Binder design against a helix-turn-helix domain-containing protein

The target is a helix-turn-helix domain-containing protein, and the binder is a 70-residue miniprotein.

Target sequence: MSRTRFAQSDPGATLRDGLPDRYLTPEDLVTLFGLESVETVYTWRKKRTGPPGFRVGKHIRYDPADVRAWVTQQTAAEAEAA

Starting binder sequence: GEEEEELSSEELLAAHREIRRLMREALRTGDERYVRRAEEIAKGNELLRMVFAVELLMYDEGMRRRARAA

Co-folded model of the target and the binder:
Amino acid sequence: MSRTRFAQSDPGATLRDGLPDRYLTPEDLVTLFGLESVETVYTWRKKRTGPPGFRVGKHIRYDPADVRAWVTQQTAAEAEAA
Amino acid sequence: GEEEEELSSEELLAAHREIRRLMREALRTGDERYVRRAEEIAKGNELLRMVFAVELLMYDEGMRRRARAA
């Protein structure tokens, strides 16, 4: 094995410090953001206006890093629209 | 909410950065006063509350990882 691998340090390690080591579900987004129901998350998915997700079987999962990036994008978009 | 304020572009971006800064300091130091300050900044704006919620999730997870890793 080459010692030049970044196994000891990951270029994105500081950005991932504190991130959950599991994917989030639509229900997790409801809890996280105080949404009225999971239907809001599904509507976001249909309209492609929510955080990006991916499928595992028939269910949708979200990488916490992608959710964080999406929130950042929402504030940037709102600032630009103002 | 009760005081949903419309922030200027500069105010919104600055508040976003400050919330992230405070929550990173909260995790680094273990001082919950930083969490309370971030929450106060966020409470007047729905987008900032979402920013805070994500940072709080990361803070929570970071604290758990630190306890497990010792």

Every structure and every verdict on binding below was computed from modelled interfaces; nothing was measured.

1. The first mutant carried L47M + A53T, both on the binder's helix 3. L47 packed on the target's Q74, T75 and E78, while A53 sat against L32 and F33. Modeling suggested that, upon L47M + A53T, the binder lost a great deal of affinity for the target. Neither new side chain could be placed reliably. A likely problem was T53, which brought extra bulk and a polar hydroxyl to a greasy spot. The starting design remained the working design.

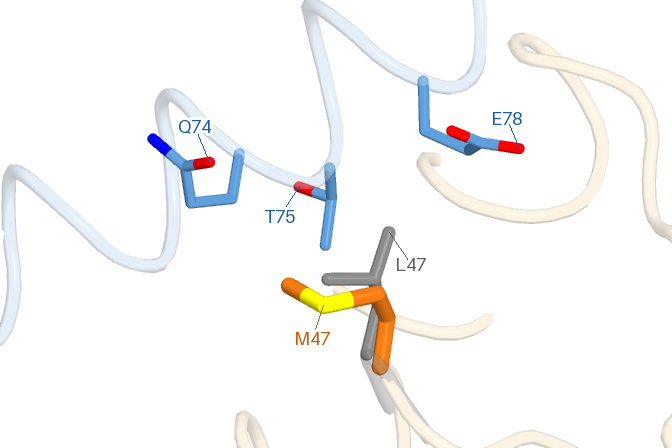
L47M, with the old side chain in gray, the new one in orange and the target's Q74, T75 and E78 in blue, the mutant laid onto the earlier design's pose. In every panel, a dashed line is a polar contact in that particular model; only those that persist from model to model count as bonds in the text.

2. Next came S9E + R68A. S9, on helix 1, packed on the target's A79 and hydrogen-bonded to its backbone; the binder's own R68, on helix 3, had no steady contact. So here's the deal with the S9E + R68A mutant: it was predicted to bind the target much worse. The model gave no dependable position for E9 or A68. E9 probably suffered from charge repulsion, since the target's E78 and E80 flank A79. The working design was unchanged.

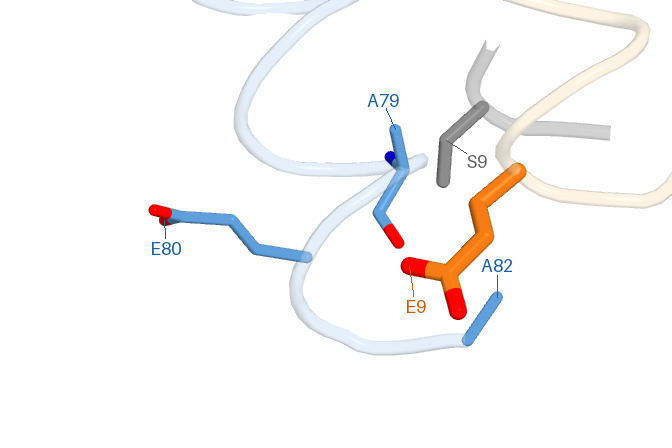
S9E beside the target's A79, E80 and A82.

3. The third mutant combined H16Y on helix 1 with E55D on helix 3. H16 packed on T72 and T75 and hydrogen-bonded to T75; E55 formed a salt bridge with the target's R68. With H16Y + E55D in place, the complex was predicted to be far less stable. The modelled interface was too uncertain to read contacts from. Aspartate keeps the negative charge but is shorter, so it may have reached R68 less well; the bulkier Y16 could also have hurt. Both swaps were dropped.

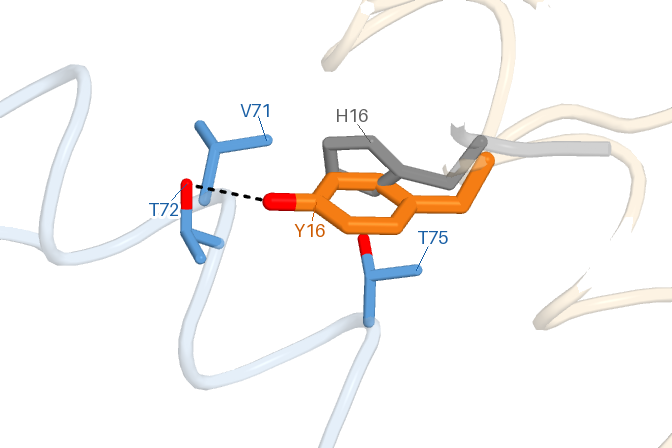
H16Y beside the target's V71, T72 and T75.

4. S9G + M58F returned to S9, with its A79 contacts, and added a change on helix 3, where M58 packed on the target's G18, L19 and R68. Modeling suggested that, upon S9G + M58F, the binder gained a great deal of affinity for the target. G9 only grazed A79 and A82, and L12 let go of A79, yet F58 now packed on P64 and R68. An aromatic ring suits a proline and an arginine side chain, which probably helped, though the two swaps were never separated. This mutant became the working design.

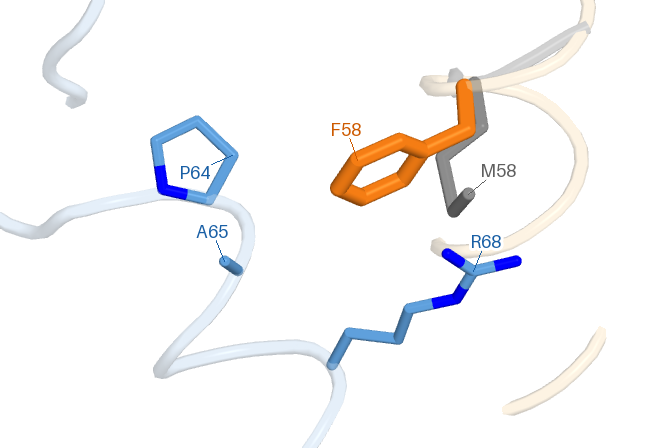
M58F beside the target's P64, A65 and R68, with the old binder laid onto the new pose.

5. M50T + E61G changed two helix 3 positions. M50 packed on the target's F33 and W70; E61 merely brushed L19. So here's the deal with the M50T + E61G mutant: it was predicted to bind the target worse. The binder shifted, and T50 touched F33 and V71 but no longer W70. L12 regained A79, while V51 lost V71 and V54 traded F33 for L32. The shorter, more polar threonine probably filled the space by W70 less well. The working design stayed put.

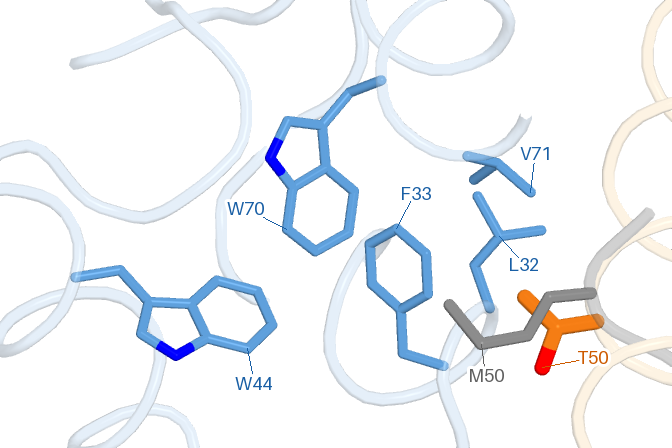
M50T beside the target's L32, F33, W44, W70 and V71.

6. L47F + L57A altered two helix 3 leucines. L47 packed on Q74, T75 and E78, and L57 on L24 and L32. With L47F + L57A, the complex was predicted to be far less stable. F47 kept Q74 and E78 but lost T75; A57 gave up both leucines for L19. Gains by L12 on A79 and M50 on V71 didn't make up for it. The small alanine likely left the leucine-lined patch underfilled. Neither swap was kept.

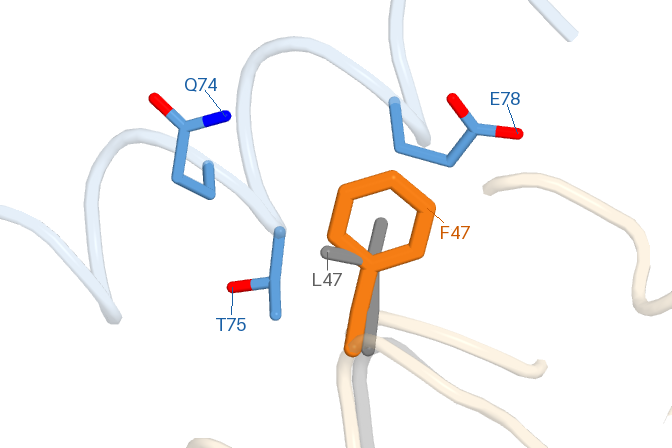
L47F beside the target's Q74, T75 and E78.

7. R20K + E55R touched helices 1 and 3. R20 lay near the target's R68, a like-charge pairing, while E55 held that same arginine in a salt bridge. Modeling suggested that, upon R20K + E55R, the binder lost a great deal of affinity for the target. No trustworthy contacts emerged for either new residue. Since K20 kept its predecessor's charge, the likelier culprit was R55, which set positive against positive. The working design was retained.

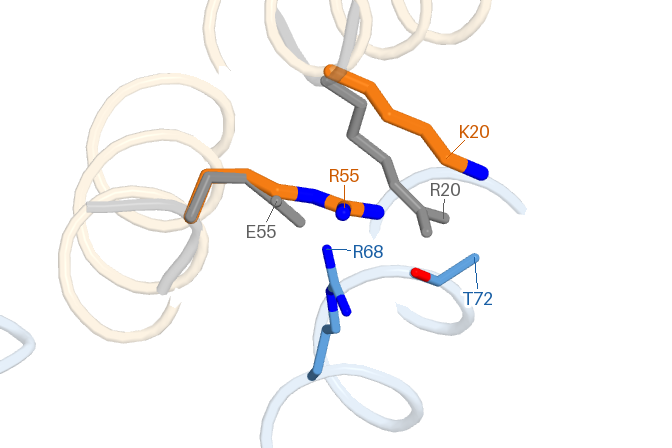
R20K and E55R beside the target's R68 and T72, the mutant laid onto the earlier design's pose.

8. E55F + L57S again removed the salt bridge to the target's R68, and also the leucine packed on L24 and L32. So here's the deal with the E55F + L57S mutant: it was predicted to bind the target much worse. The positions of F55 and S57 were left unresolved. Losing the negative charge opposite R68 and putting a small polar serine among leucines are both plausible causes. The earlier binder carried on.

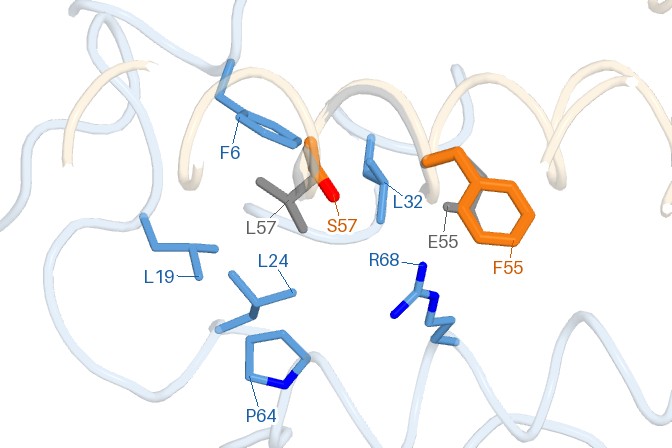
L57S and E55F beside the target's F6, L19, L24, L32, P64 and R68, the mutant laid onto the earlier design's pose.

9. V54M + E55W changed neighbors on helix 3. V54 packed on the target's F33 and R68, and E55 paired with R68. With V54M + E55W, the complex was predicted to be far less stable. Neither replacement settled into a believable arrangement. Tryptophan has no charge to offer R68, the probable main loss, though the longer M54 may have contributed. The working design did not change.

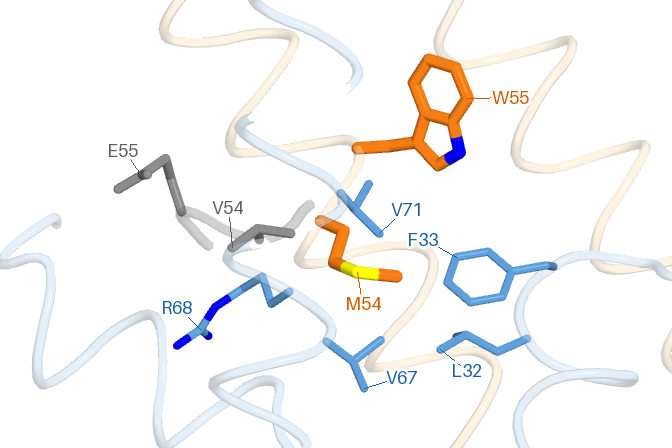
V54M and E55W beside the target's L32, F33, V67, R68 and V71.

10. E55Q + E61H paired a close mimic of the salt-bridging E55 with a swap at E61, which barely met L19. Modeling suggested that, upon E55Q + E61H, the binder lost a great deal of affinity for the target. The pose moved: Q55 held nothing steadily, and H61 landed on T75. H16 lost its hydrogen bond to T75, L47 its packing there, and R20 its place near R68. Glutamine matches glutamate in size but not charge, so the missing charge probably mattered. Both swaps were discarded.

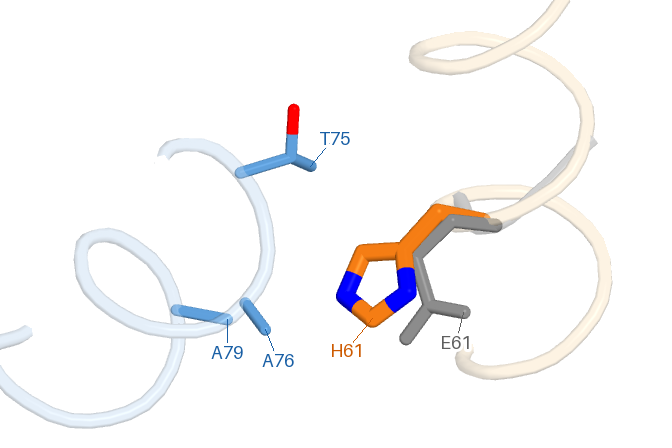
E61H beside the target's T75, A76 and A79, with the old binder laid onto the new pose.

11. E46R + L47I + V51Q clustered on helix 3. E46 had no steady contact, L47 packed on Q74, T75 and E78, and V51 packed on V71. So here's the deal with the E46R + L47I + V51Q mutant: it was predicted to bind the target better. In a shifted pose, I47 kept Q74 and T75, Q51 only skimmed V71, and R46 still touched nothing steadily. L12 regained A79 and F58 added A65, while H16 lost its hydrogen bond to T75. Those rearrangements may have helped, but the contacts don't single out a cause. All three swaps were carried forward.

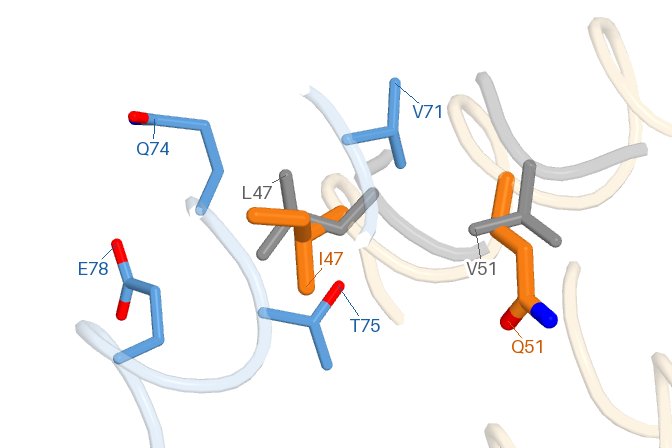
L47I and V51Q beside the target's V71, Q74, T75 and E78.

12. V54K + L56M followed on helix 3. V54 packed on the target's F33 and R68; L56 had no steady contact. With V54K + L56M, the complex was predicted to be far less stable. The modelled contacts were too unsure to interpret. Lysine likely clashed electrically with R68 and suited F33 poorly. The working design held its place.

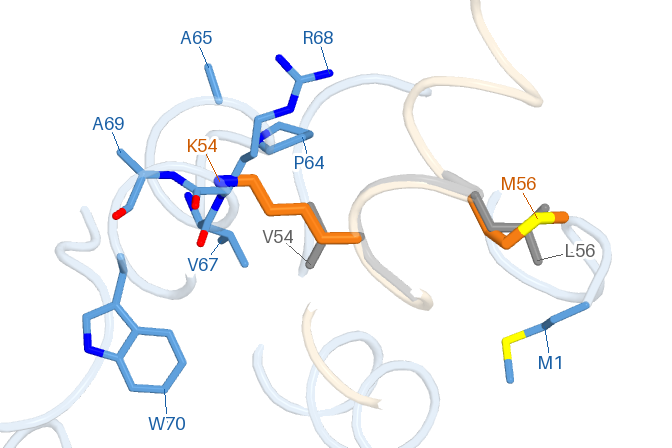
V54K and L56M beside the target's M1, P64, A65, V67, R68, A69 and W70, the mutant laid onto the earlier design's pose.

13. L12V + H16F changed two helix 1 residues. L12 packed on T75, E78 and A79, and H16 on T72 and T75. Modeling suggested that, upon L12V + H16F, the binder lost a great deal of affinity for the target. V12 only just reached T75, whereas F16 matched histidine's packing. I47 gained E78 and Q51 packed on V71, without rescuing the result. The shorter valine probably gave up too much surface. The earlier binder was kept.

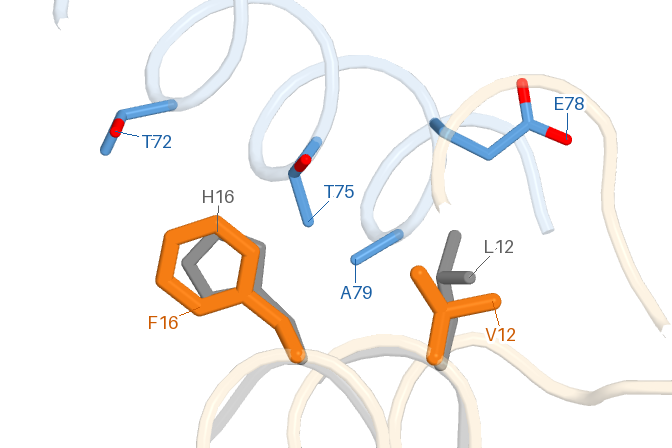
L12V and H16F beside the target's T72, T75, E78 and A79.

14. E5V + N45K altered two loop residues, neither with a steady contact. So here's the deal with the E5V + N45K mutant: it was predicted to bind the target better. K45 formed a salt bridge with the target's E78, and R46 gained a hydrogen bond to the backbone of F33. V5 still touched nothing. The new pairing of opposite charges is the likeliest reason, though E5V was not tested alone. This mutant became the working design.

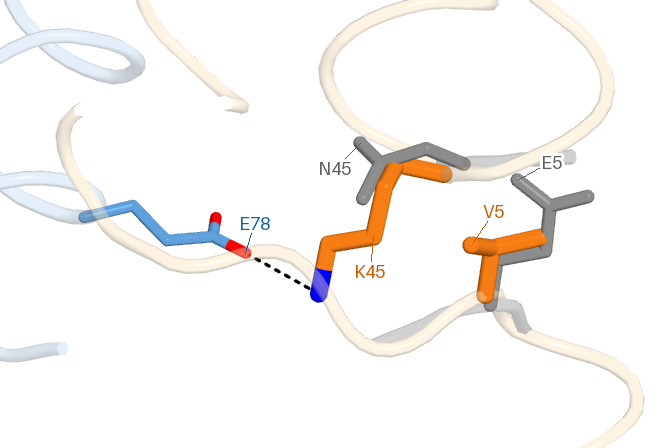
N45K and E5V, with the target's E78 drawn.

15. M50R + A53D + F58W hit helix 3 at three points. M50 packed on F33 and W70, A53 on L32, and F58 on P64, A65 and R68. With all three swaps, the complex was predicted to be far less stable. None of the new side chains found a convincing placement. Charged residues at 50 and 53 would sit badly against nonpolar neighbors, and W58 may have been too large. The trio was abandoned.

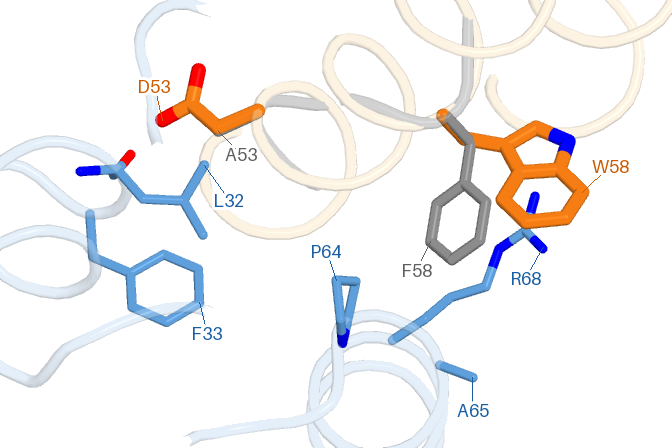
F58W and A53D beside the target's L32, F33, P64, A65 and R68, the mutant laid onto the earlier design's pose.

16. H16R + E61V spanned helices 1 and 3. H16 packed on T72 and T75 and hydrogen-bonded to T72; E61 had no steady contact. Modeling suggested that, upon H16R + E61V, the binder lost affinity for the target. R16 kept the packing and hydrogen-bonded to T72's backbone, V61 packed on L19 and P20, and Q51 gained V71 and T72. But the pose shifted, V54 lost F33 and L57 lost L24. Those lost nonpolar contacts may explain the drop. The working design survived.

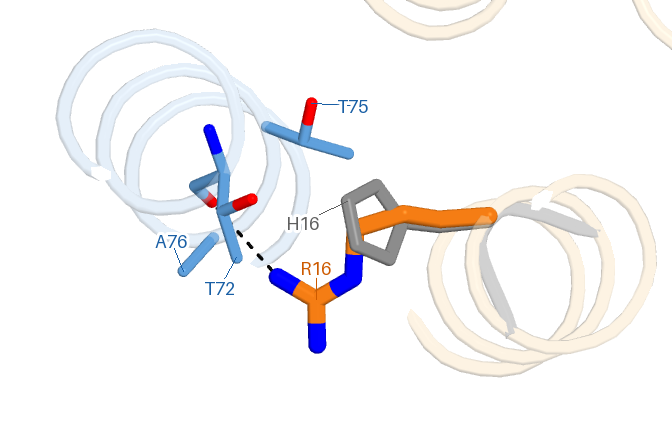
H16R beside the target's T72, T75 and A76, with the old binder laid onto the new pose.

17. L12F + R20F put two aromatics on helix 1. L12 packed on T75, E78 and A79; R20 hydrogen-bonded to T72 and lay near the target's R68. So here's the deal with the L12F + R20F mutant: it was predicted to bind the target much worse. Where the two rings would sit remained unclear. F12 may have been too bulky, and F20 could not replace arginine's hydrogen bond. Neither was adopted.

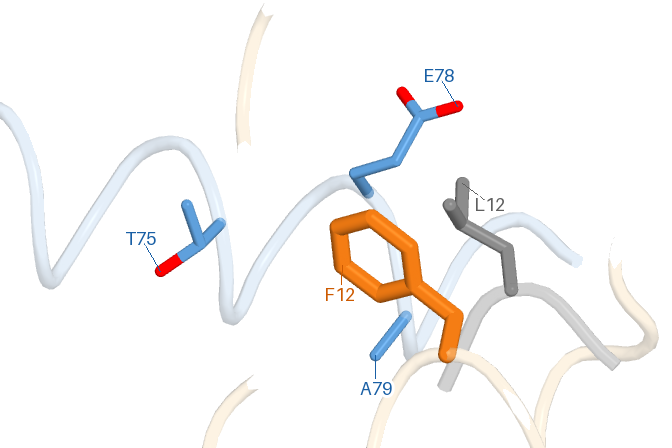
L12F beside the target's T75, E78 and A79.

18. R46Y + Q51D revisited helix 3. R46 hydrogen-bonded to the backbone of F33, and Q51 barely met V71. With R46Y + Q51D, the complex was predicted to be less stable. Yet Y46 kept the hydrogen bond, and D51 packed on V71 and hydrogen-bonded to T75. The contacts don't explain the loss. The swaps were not carried forward.

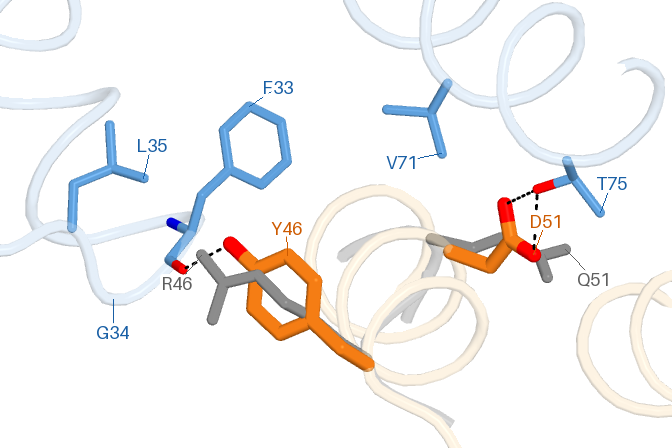
R46Y and Q51D beside the target's F33, G34, L35, V71 and T75.

The best design overall was therefore the mutant from trial 14, carrying E5V, S9G, N45K, E46R, L47I, V51Q and M58F, and predicted to bind far better than the start.

Final binder sequence: GEEEVELSGEELLAAHREIRRLMREALRTGDERYVRRAEEIAKGKRILRMQFAVELLFYDEGMRRRARAA

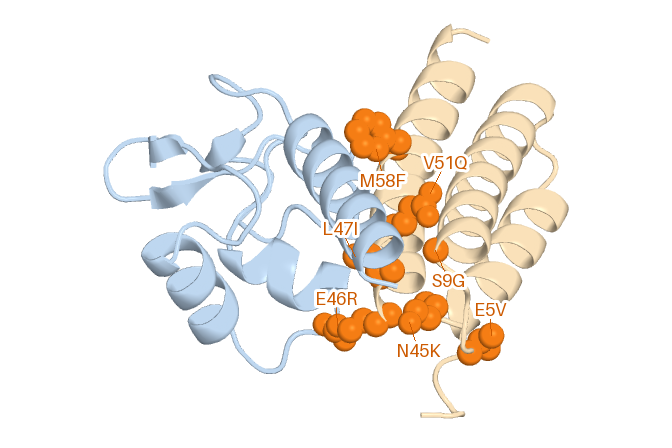
The whole final complex, with the target in pale blue, the binder in pale orange and the side chains that differ from the start as orange spheres.

What this target wants from a binder, as far as the predictions go, is a nonpolar helix 3 with charges in the right places. They favor M50 against F33 and W70, small A53 by L32, V54 against F33 and R68, leucine at 57 near L24, and phenylalanine at 58 over P64, A65 and R68. Position 47 accepted isoleucine within a winning combination. On helix 1, L12 covers T75, E78 and A79, and H16 meets T72 and T75; every replacement tried at either came in a losing combination.

Charge deserves equal care. The target's R68 favors glutamate at 55: D, R, F, W and Q all appeared in mutants predicted to be far worse, though always with a partner swap. The target's E78 favors a lysine at 45, while S9E suggests keeping acids away from that end. The predictions also advise against polar or charged groups at 50 and 53, a lysine at 54, and trimming L57. Because most swaps were tested together, these remain preferences rather than proven rules, and extra contacts alone did not guarantee a better prediction.